# Shaping a minibinder against a GIY-YIG domain protein

The starting design is a 65-residue minibinder with two helices, modelled against a GIY-YIG domain-containing protein from Alphaproteobacteria.

Starting design: MKERELERDDRKFIRQLINLAKFFINYLISNGNSDPKVIIKVLKELIEFVIERIRRHLERRRRRQ

Target: MLDAGQVLEQLVNGEPSRLDALPRDYGIYALHDHHGDIRYIGITKGDKNGFYGRVFSRHVSGSEGRSHKFSHAYNTGRMWREKRDNSPDAGVAKHLRTAFVRRHCHASYVIVPPAFWSDLPRLELAVQANAPDGMFAWGSKRAFDPLPEPKEMVDALLDVLRFTPAQCAAIERQAALWRKL

In silico complex, binder last:
């Protein structure tokens, strides 16, 4: 089994990858927030499409529940949607959130060869034991609240995406609902 | 531009190869008294994995040229 300290060092110091470019390999990964800080470390072994499936397909595109780390963390402000709300306004907010995460968030990873996949749960625990608490702010079984809306970065993204006045009005209505929470 | 991307891809690939070597070394340290047949099986599986990584890397380099 690879040394847990060496794995953690690589997750912290390795060049983070864009979420849509993650490989379909297996092992241990770290989720980086929009500031570049690691907020969660997890494993994948047996998920369809490895890191890509686990991180891009589930953490980014999944429901707003805490088990889908990116979609939960960034369910905020103009990117907010009430769970299972399929209205057009909510759809625009979800599209914005997905685009934000794809543009500003990253993942680092260590590929683990198939011969060592049975060790992944032990490796995950050992790496977690070596990691500062901040790297588990989005913990698997711990409640965490969505982040404050990063308004300046969202504003810049709206320009890049060329959101129409109607789309901007839709997400402002979603943000108004979010503020009442 | 393209030259910088190739250098980044090569650095990632080299780091992956180093990790695979570390996996084998750490395996040997932890399991040095294991049955030689088991050690050989793990090495064979690792070598096959390395060969596939090399093939994928060479394919990526070709597409970028």

The binder lies across a hydrophobic stretch of the target running from I111 to F116. Its first helix contributes Q16, L20, F23 and Y27, and its second adds V42, L46 and F49. At the edges, binder N19 hydrogen-bonds to target Q10, while binder R53 and R56 form salt bridges with target D25.

Every structure and outcome here is computed, and none has been confirmed by experiment. Each candidate is made from the best design so far, the current lead, and compared with it.

## The first helix and the target's E15 loop

Binder K12, on the first helix, only grazes target E15. Would K12→R be predicted to bind better or worse than the starting design?

Much better, and it becomes the current lead. R12 packs against target E15 and S17 and hydrogen-bonds to the backbone of P16. Nearby, binder R15 gains contacts with target Q10 and G14, although binder V42 leaves target F116. The charge is unchanged, so the likely advantage is arginine's broad guanidinium group, which can lie against the loop while donating a hydrogen bond.

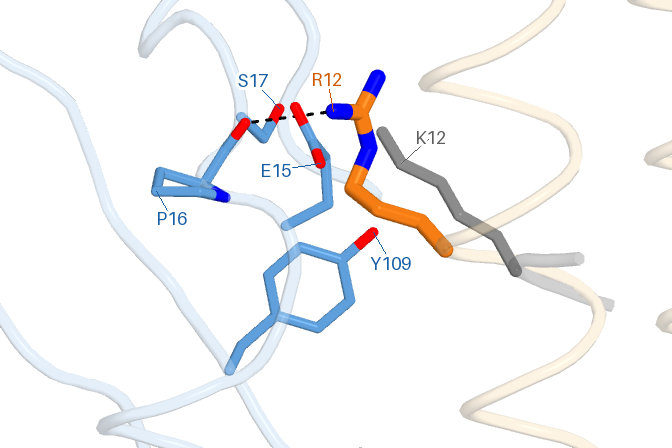
K12→R beside target E15, P16 and S17, with the old side chain in gray, the new one in orange and target residues in blue. Each close-up shows one of several predicted models, with close polar atoms joined by dashes; the text follows the consensus of the predictions, so the two can differ.

## The hydrophobic patch and its rim

On the first helix, F23 packs against target L2, V110, V112 and P113, and Y27 against target F116. On the second, E45 brushes target A115. In what direction, if any, would F23→A/Y27→E/E45→R move predicted binding?

Sharply downward, with no reliable pose for the complex. Stripping two aromatic rings from a hydrophobic surface is a plausible cause, though the three mutations cannot be judged separately.

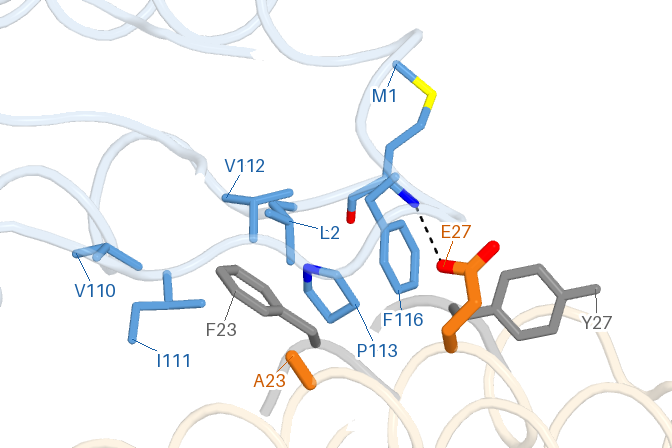
F23→A and Y27→E with target residues including L2, V110, P113 and F116.

Binder N19 packs against target Q10 and hydrogen-bonds to it. Does N19→D favour modelled binding or disfavour it?

It disfavours it. D19 hardly reaches Q10. Binder K22 and N26 pick up contacts, but binder R11 loses a salt bridge to target E15, and R12 loses its packing there and its backbone hydrogen bond. Aspartate lacks asparagine's side-chain donor and brings a negative charge toward an already acidic part of the target, which may shift the helix.

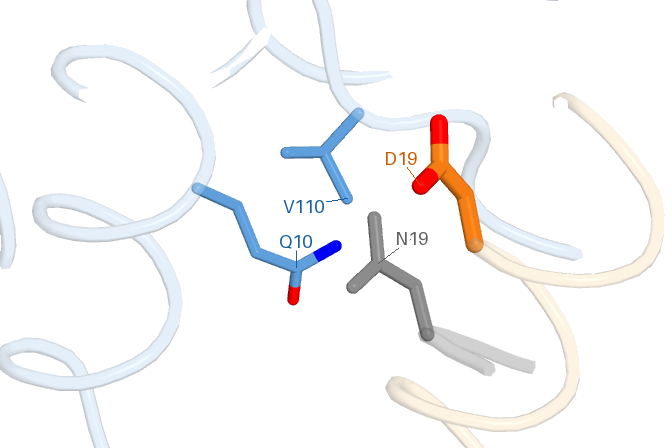
N19→D with target Q10 and V110.

Binder F49, on the second helix, rests on target I111, P113 and P114. Neither E5 in the first helix nor N31 in the loop has a steady contact. Is E5→W/N31→I/F49→W expected to increase affinity?

No, a large decrease is expected, and the binder finds no dependable placement. Tryptophan may be too bulky for the space F49 fills, but the other two mutations could contribute.

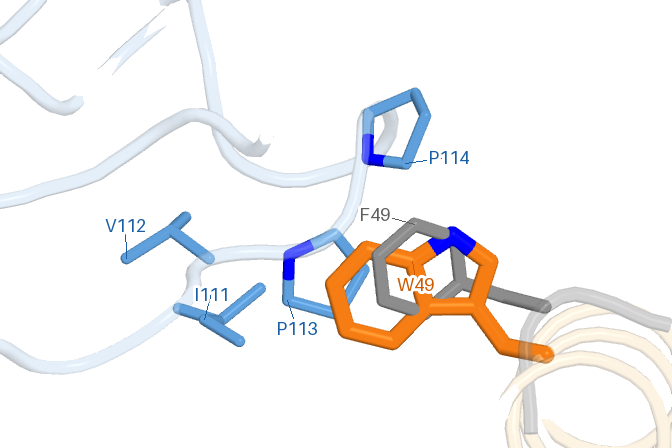
F49→W against target I111, V112, P113 and P114.

Binder E45 sits at the rim, just touching target A115. Does E45→M make the binder bind better in the model?

No, predicted binding stays about the same, and the lead is unchanged. M45 does pack against A115, but covering a small side chain at the edge apparently adds little.

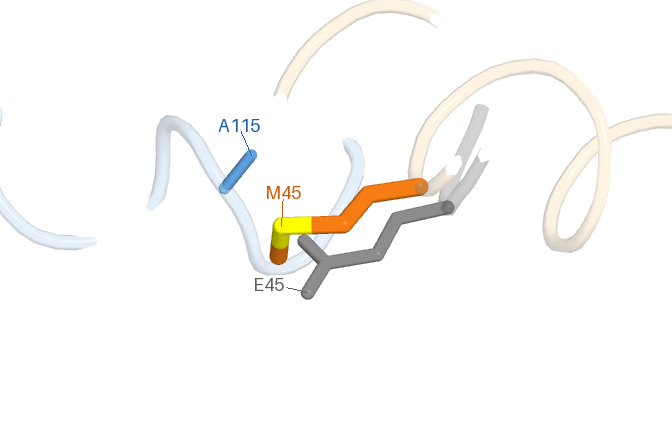
E45→M next to target A115.

## Charged positions along the helices

Binder R12 lies against target E15 and S17 and bonds to the backbone of P16. Would R12→Y be predicted to bind better or worse than the current lead?

Much worse. Y12 keeps only the packing on E15. Binder R15 also loses its packing on target Q10 and G14, and binder Q16 its hydrogen bond to the backbone of target Y109. A large, flat side chain seems insufficient without arginine's charge and hydrogen-bonding geometry.

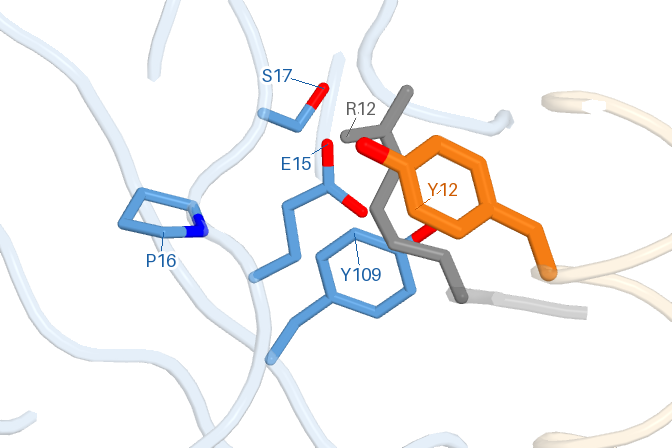
R12→Y with target E15, P16, S17 and Y109.

Binder E59, late in the second helix, has no lasting contact with the target. Which way, if any, would E59→A move predicted binding?

It stays about where it is, so the mutation is not kept. A59 makes no steady contact either, as fits a position outside the interface.

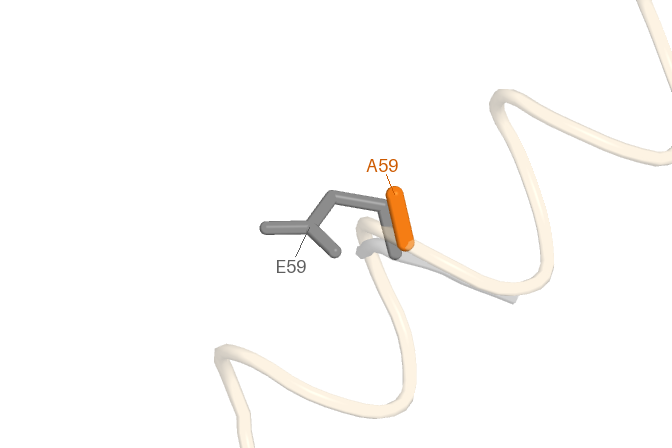
E59→A, with no target residue close enough to be drawn.

Binder R8, early in the first helix, packs against target E15 and forms a salt bridge with it. Does R8→N favour modelled binding or disfavour it?

Neither, it seems, and R8 stays. N8 still packs on E15, while the salt bridge disappears along with the hydrogen bond from binder N19 to target Q10. Both look dispensable, the bridge perhaps because binder R11 and R12 also serve E15.

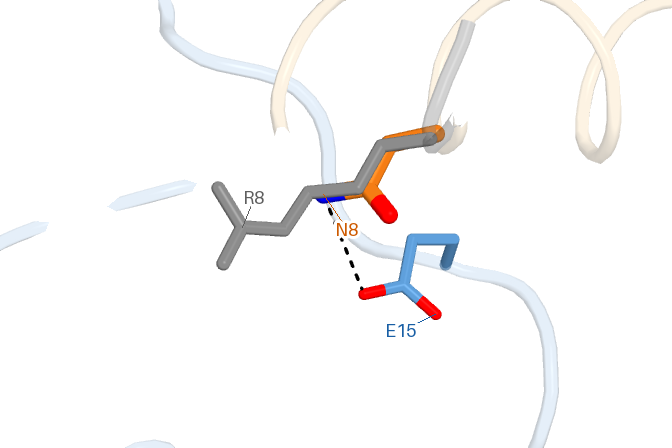
R8→N beside target E15.

Binder R12 holds the target's E15 loop, Y27 covers target F116, and F49 rests on target I111, P113 and P114. Is R12→A/Y27→H/F49→L expected to raise affinity?

No, a steep drop is expected, and no convincing pose emerges. Shrinking side chains at the loop and the hydrophobic patch together probably removes too much support, though each mutation's share is unknown.

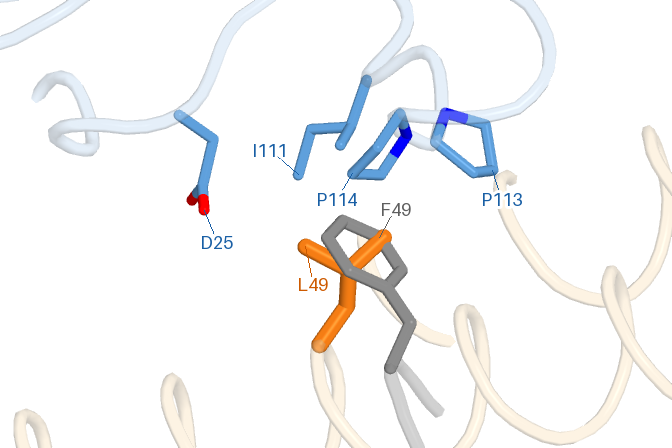
F49→L with target D25, I111, P113 and P114.

## Along the target's N-terminal helix

Binder R15 forms a salt bridge with target E9, hydrogen-bonds to Q10 and packs on Q10 and G14. Binder I29, late in the first helix, has no steady contact, and R53 on the second pairs with target D25. Does R15→Q/I29→K/R53→L improve predicted binding?

Yes, it goes up, and all three mutations pass into the new lead. Q15 keeps the hydrogen bond and packing with Q10, K29 makes no steady contact, and L53 only skims D25. Binder F23 gains target V7, while binder N19 loses its hydrogen bond to Q10. With two salt bridges gone, the contacts do not readily explain the gain, and no single mutation can be credited.

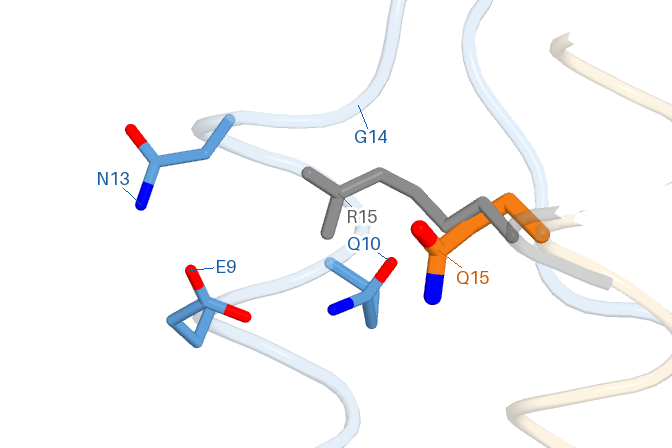
R15→Q with target E9, Q10, N13 and G14.

Binder N26, on the first helix, hydrogen-bonds to target Q6. Would N26→S be predicted to bind better or worse than the current lead?

Neither; it is about the same and is not carried forward. S26 bonds to the backbone of target M1 instead, apparently an even trade.

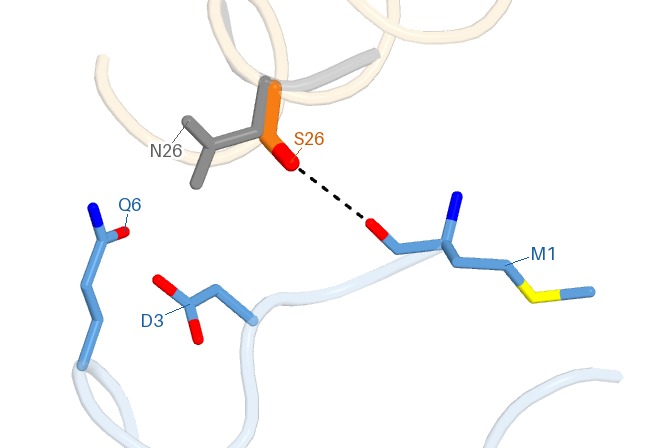
N26→S near target M1, D3 and Q6.

In the lead, then, N26 still bonds to target Q6, Y27 packs on target F116, and D35 in the binder's loop has no steady partner. In what direction would N26→S/Y27→W/D35→S move predicted binding?

Downward. S26 again reaches the backbone of target M1, W27 still packs on F116, and S35 stays out of steady contact. Since N26→S alone is neutral, suspicion falls on the other two mutations or the combination, but the contacts show no clear cause.

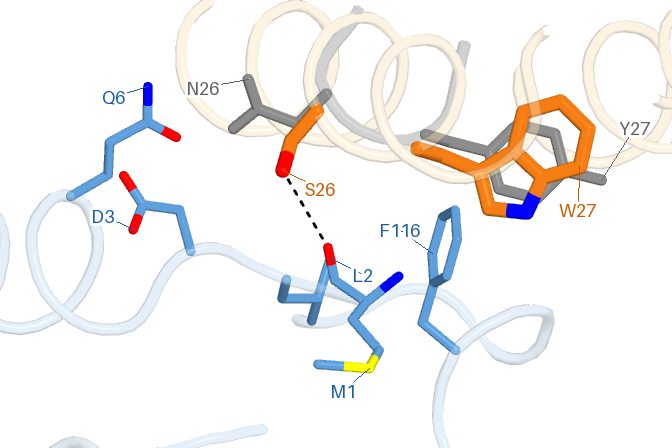
N26→S and Y27→W with target M1, L2, D3, Q6 and F116.

## Across the two-helix face

Binder R8 pairs with target E15, L20 packs on target P113, and L53 lightly touches target D25. Does R8→N/L20→G/L53→I favour modelled binding or disfavour it?

It disfavours it. N8 and G20 scarcely touch their partners, and binder L46 comes off P113. New packing, from I53 on target I111 and from binder F24 on target P113, A115 and F116, does not compensate. R8→N was neutral in an earlier lead, so L20→G is a reasonable suspect: glycine removes a hydrophobic side chain and tends to destabilize helices.

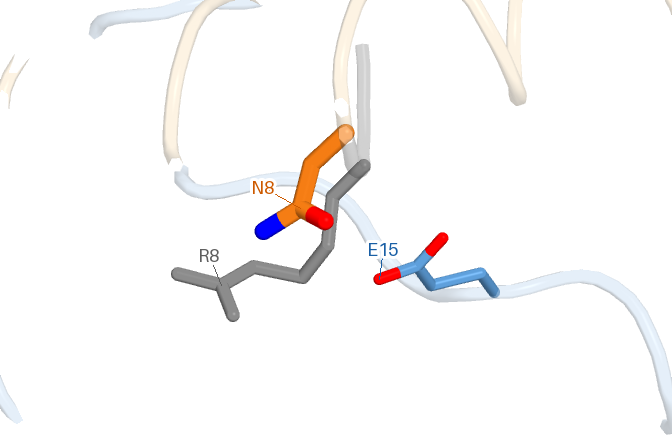
R8→N with target E15.

Binder N31 grazes target M1, L46 on the second helix packs on target P113, and L53 skims target D25. Is N31→I/L46→K/L53→I expected to increase affinity?

No, a large decrease is expected. The binder adopts a different pose, with I31 making no steady contact, K46 brushing target R103, H104 and H106, and I53 packing on target A156 and V160. A charge in place of the leucine on P113 may make the original site unfavourable, although this candidate does not isolate it.

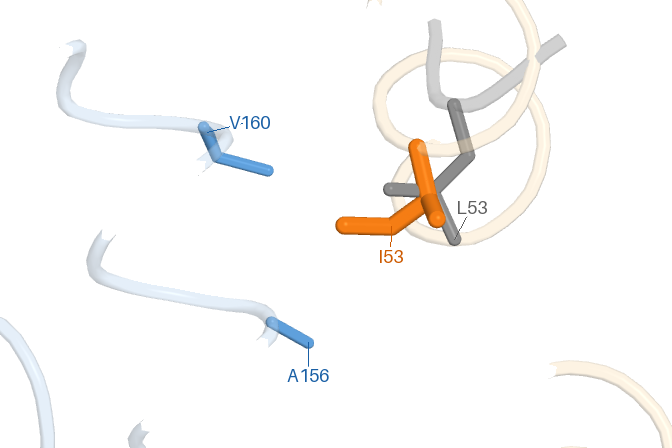
L53→I near target A156 and V160, with the old binder laid onto the new pose.

Binder R12 grips the target's E15 loop, K22 lightly touches target Q6 and Q10, and F23 packs on target L2, V7 and V110. Does R12→L/K22→R/F23→Y strengthen predicted binding?

No, it becomes far weaker. L12 packs on E15 and S17 but cannot supply the hydrogen bond to P16. Y23 loses V7, binder Q15 loses its packing on Q10, and R22 gains a salt bridge with target E9. The result fits a need for arginine at position 12, though a hydroxyl at the hydrophobic position 23 may also cost something.

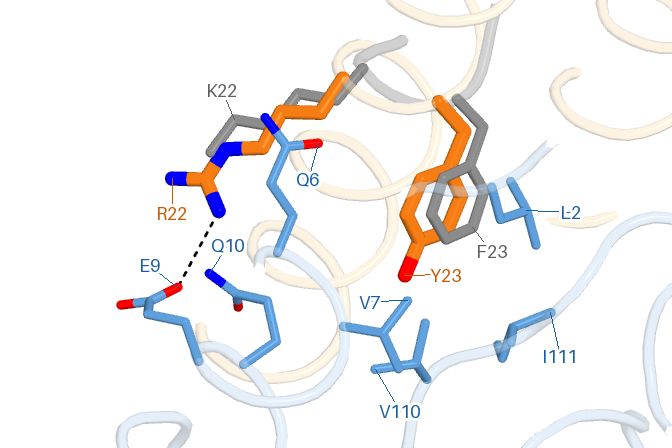
F23→Y and K22→R with target residues including L2, V7, E9, Q10 and V110.

Binder E5, near the start of the first helix, only brushes target R18. Would E5→D be predicted to bind better or worse than the current lead?

About the same, so E5 remains. The shorter D5 has no steady contact, suggesting that the touch on R18 matters little.

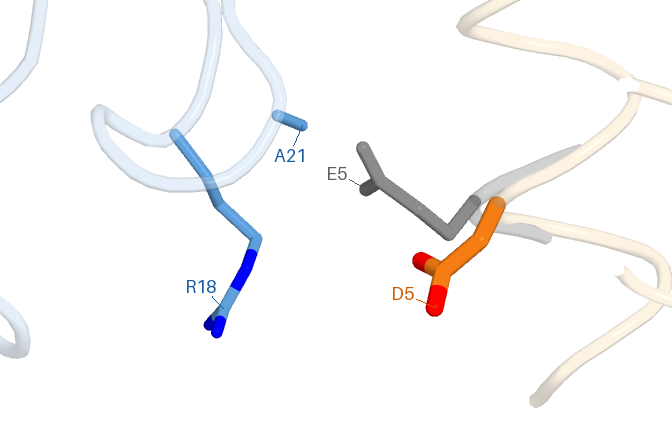
E5→D near target R18 and A21.

## What this target wants from a binder

The best design overall carries K12→R/R15→Q/I29→K/R53→L. It is predicted to bind far better than the starting design, with a confidently modelled interface.

Final design: MKERELERDDRRFIQQLINLAKFFINYLKSNGNSDPKVIIKVLKELIEFVIELIRRHLERRRRRQ

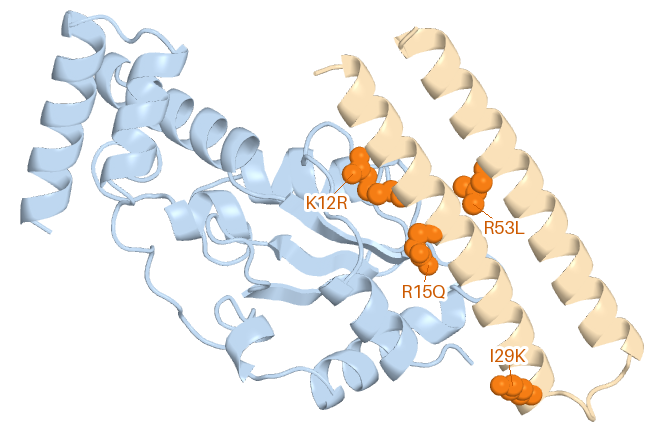
The whole final complex, with the target in pale blue, the binder in pale orange and side chains that differ from the start as orange spheres.

The predictions most clearly favour arginine at binder position 12, lying against target E15 and S17 and bonding to the backbone of P16. Lysine and tyrosine do much worse there, as do combinations containing alanine or leucine.

They also favour keeping a hydrophobic face: binder L20, L46 and F49 around target P113, F23 on target L2, V7 and V110, and Y27 on target F116. Every candidate that alters these positions scores worse, though always with other mutations present, so the evidence is for the group.

Beside that face, the models favour neutral polar side chains, with binder Q15 and N19 at target Q10, Q16 bonding to the backbone of target Y109 and I111, and asparagine or serine at position 26. Salt bridges from binder positions 8, 15 and 53 appear expendable, and the single mutations tried at 5, 45 and 59 change little. The predictions argue against aspartate at 19, against replacing R12, and against shrinking, enlarging or charging the side chains that cover the hydrophobic patch.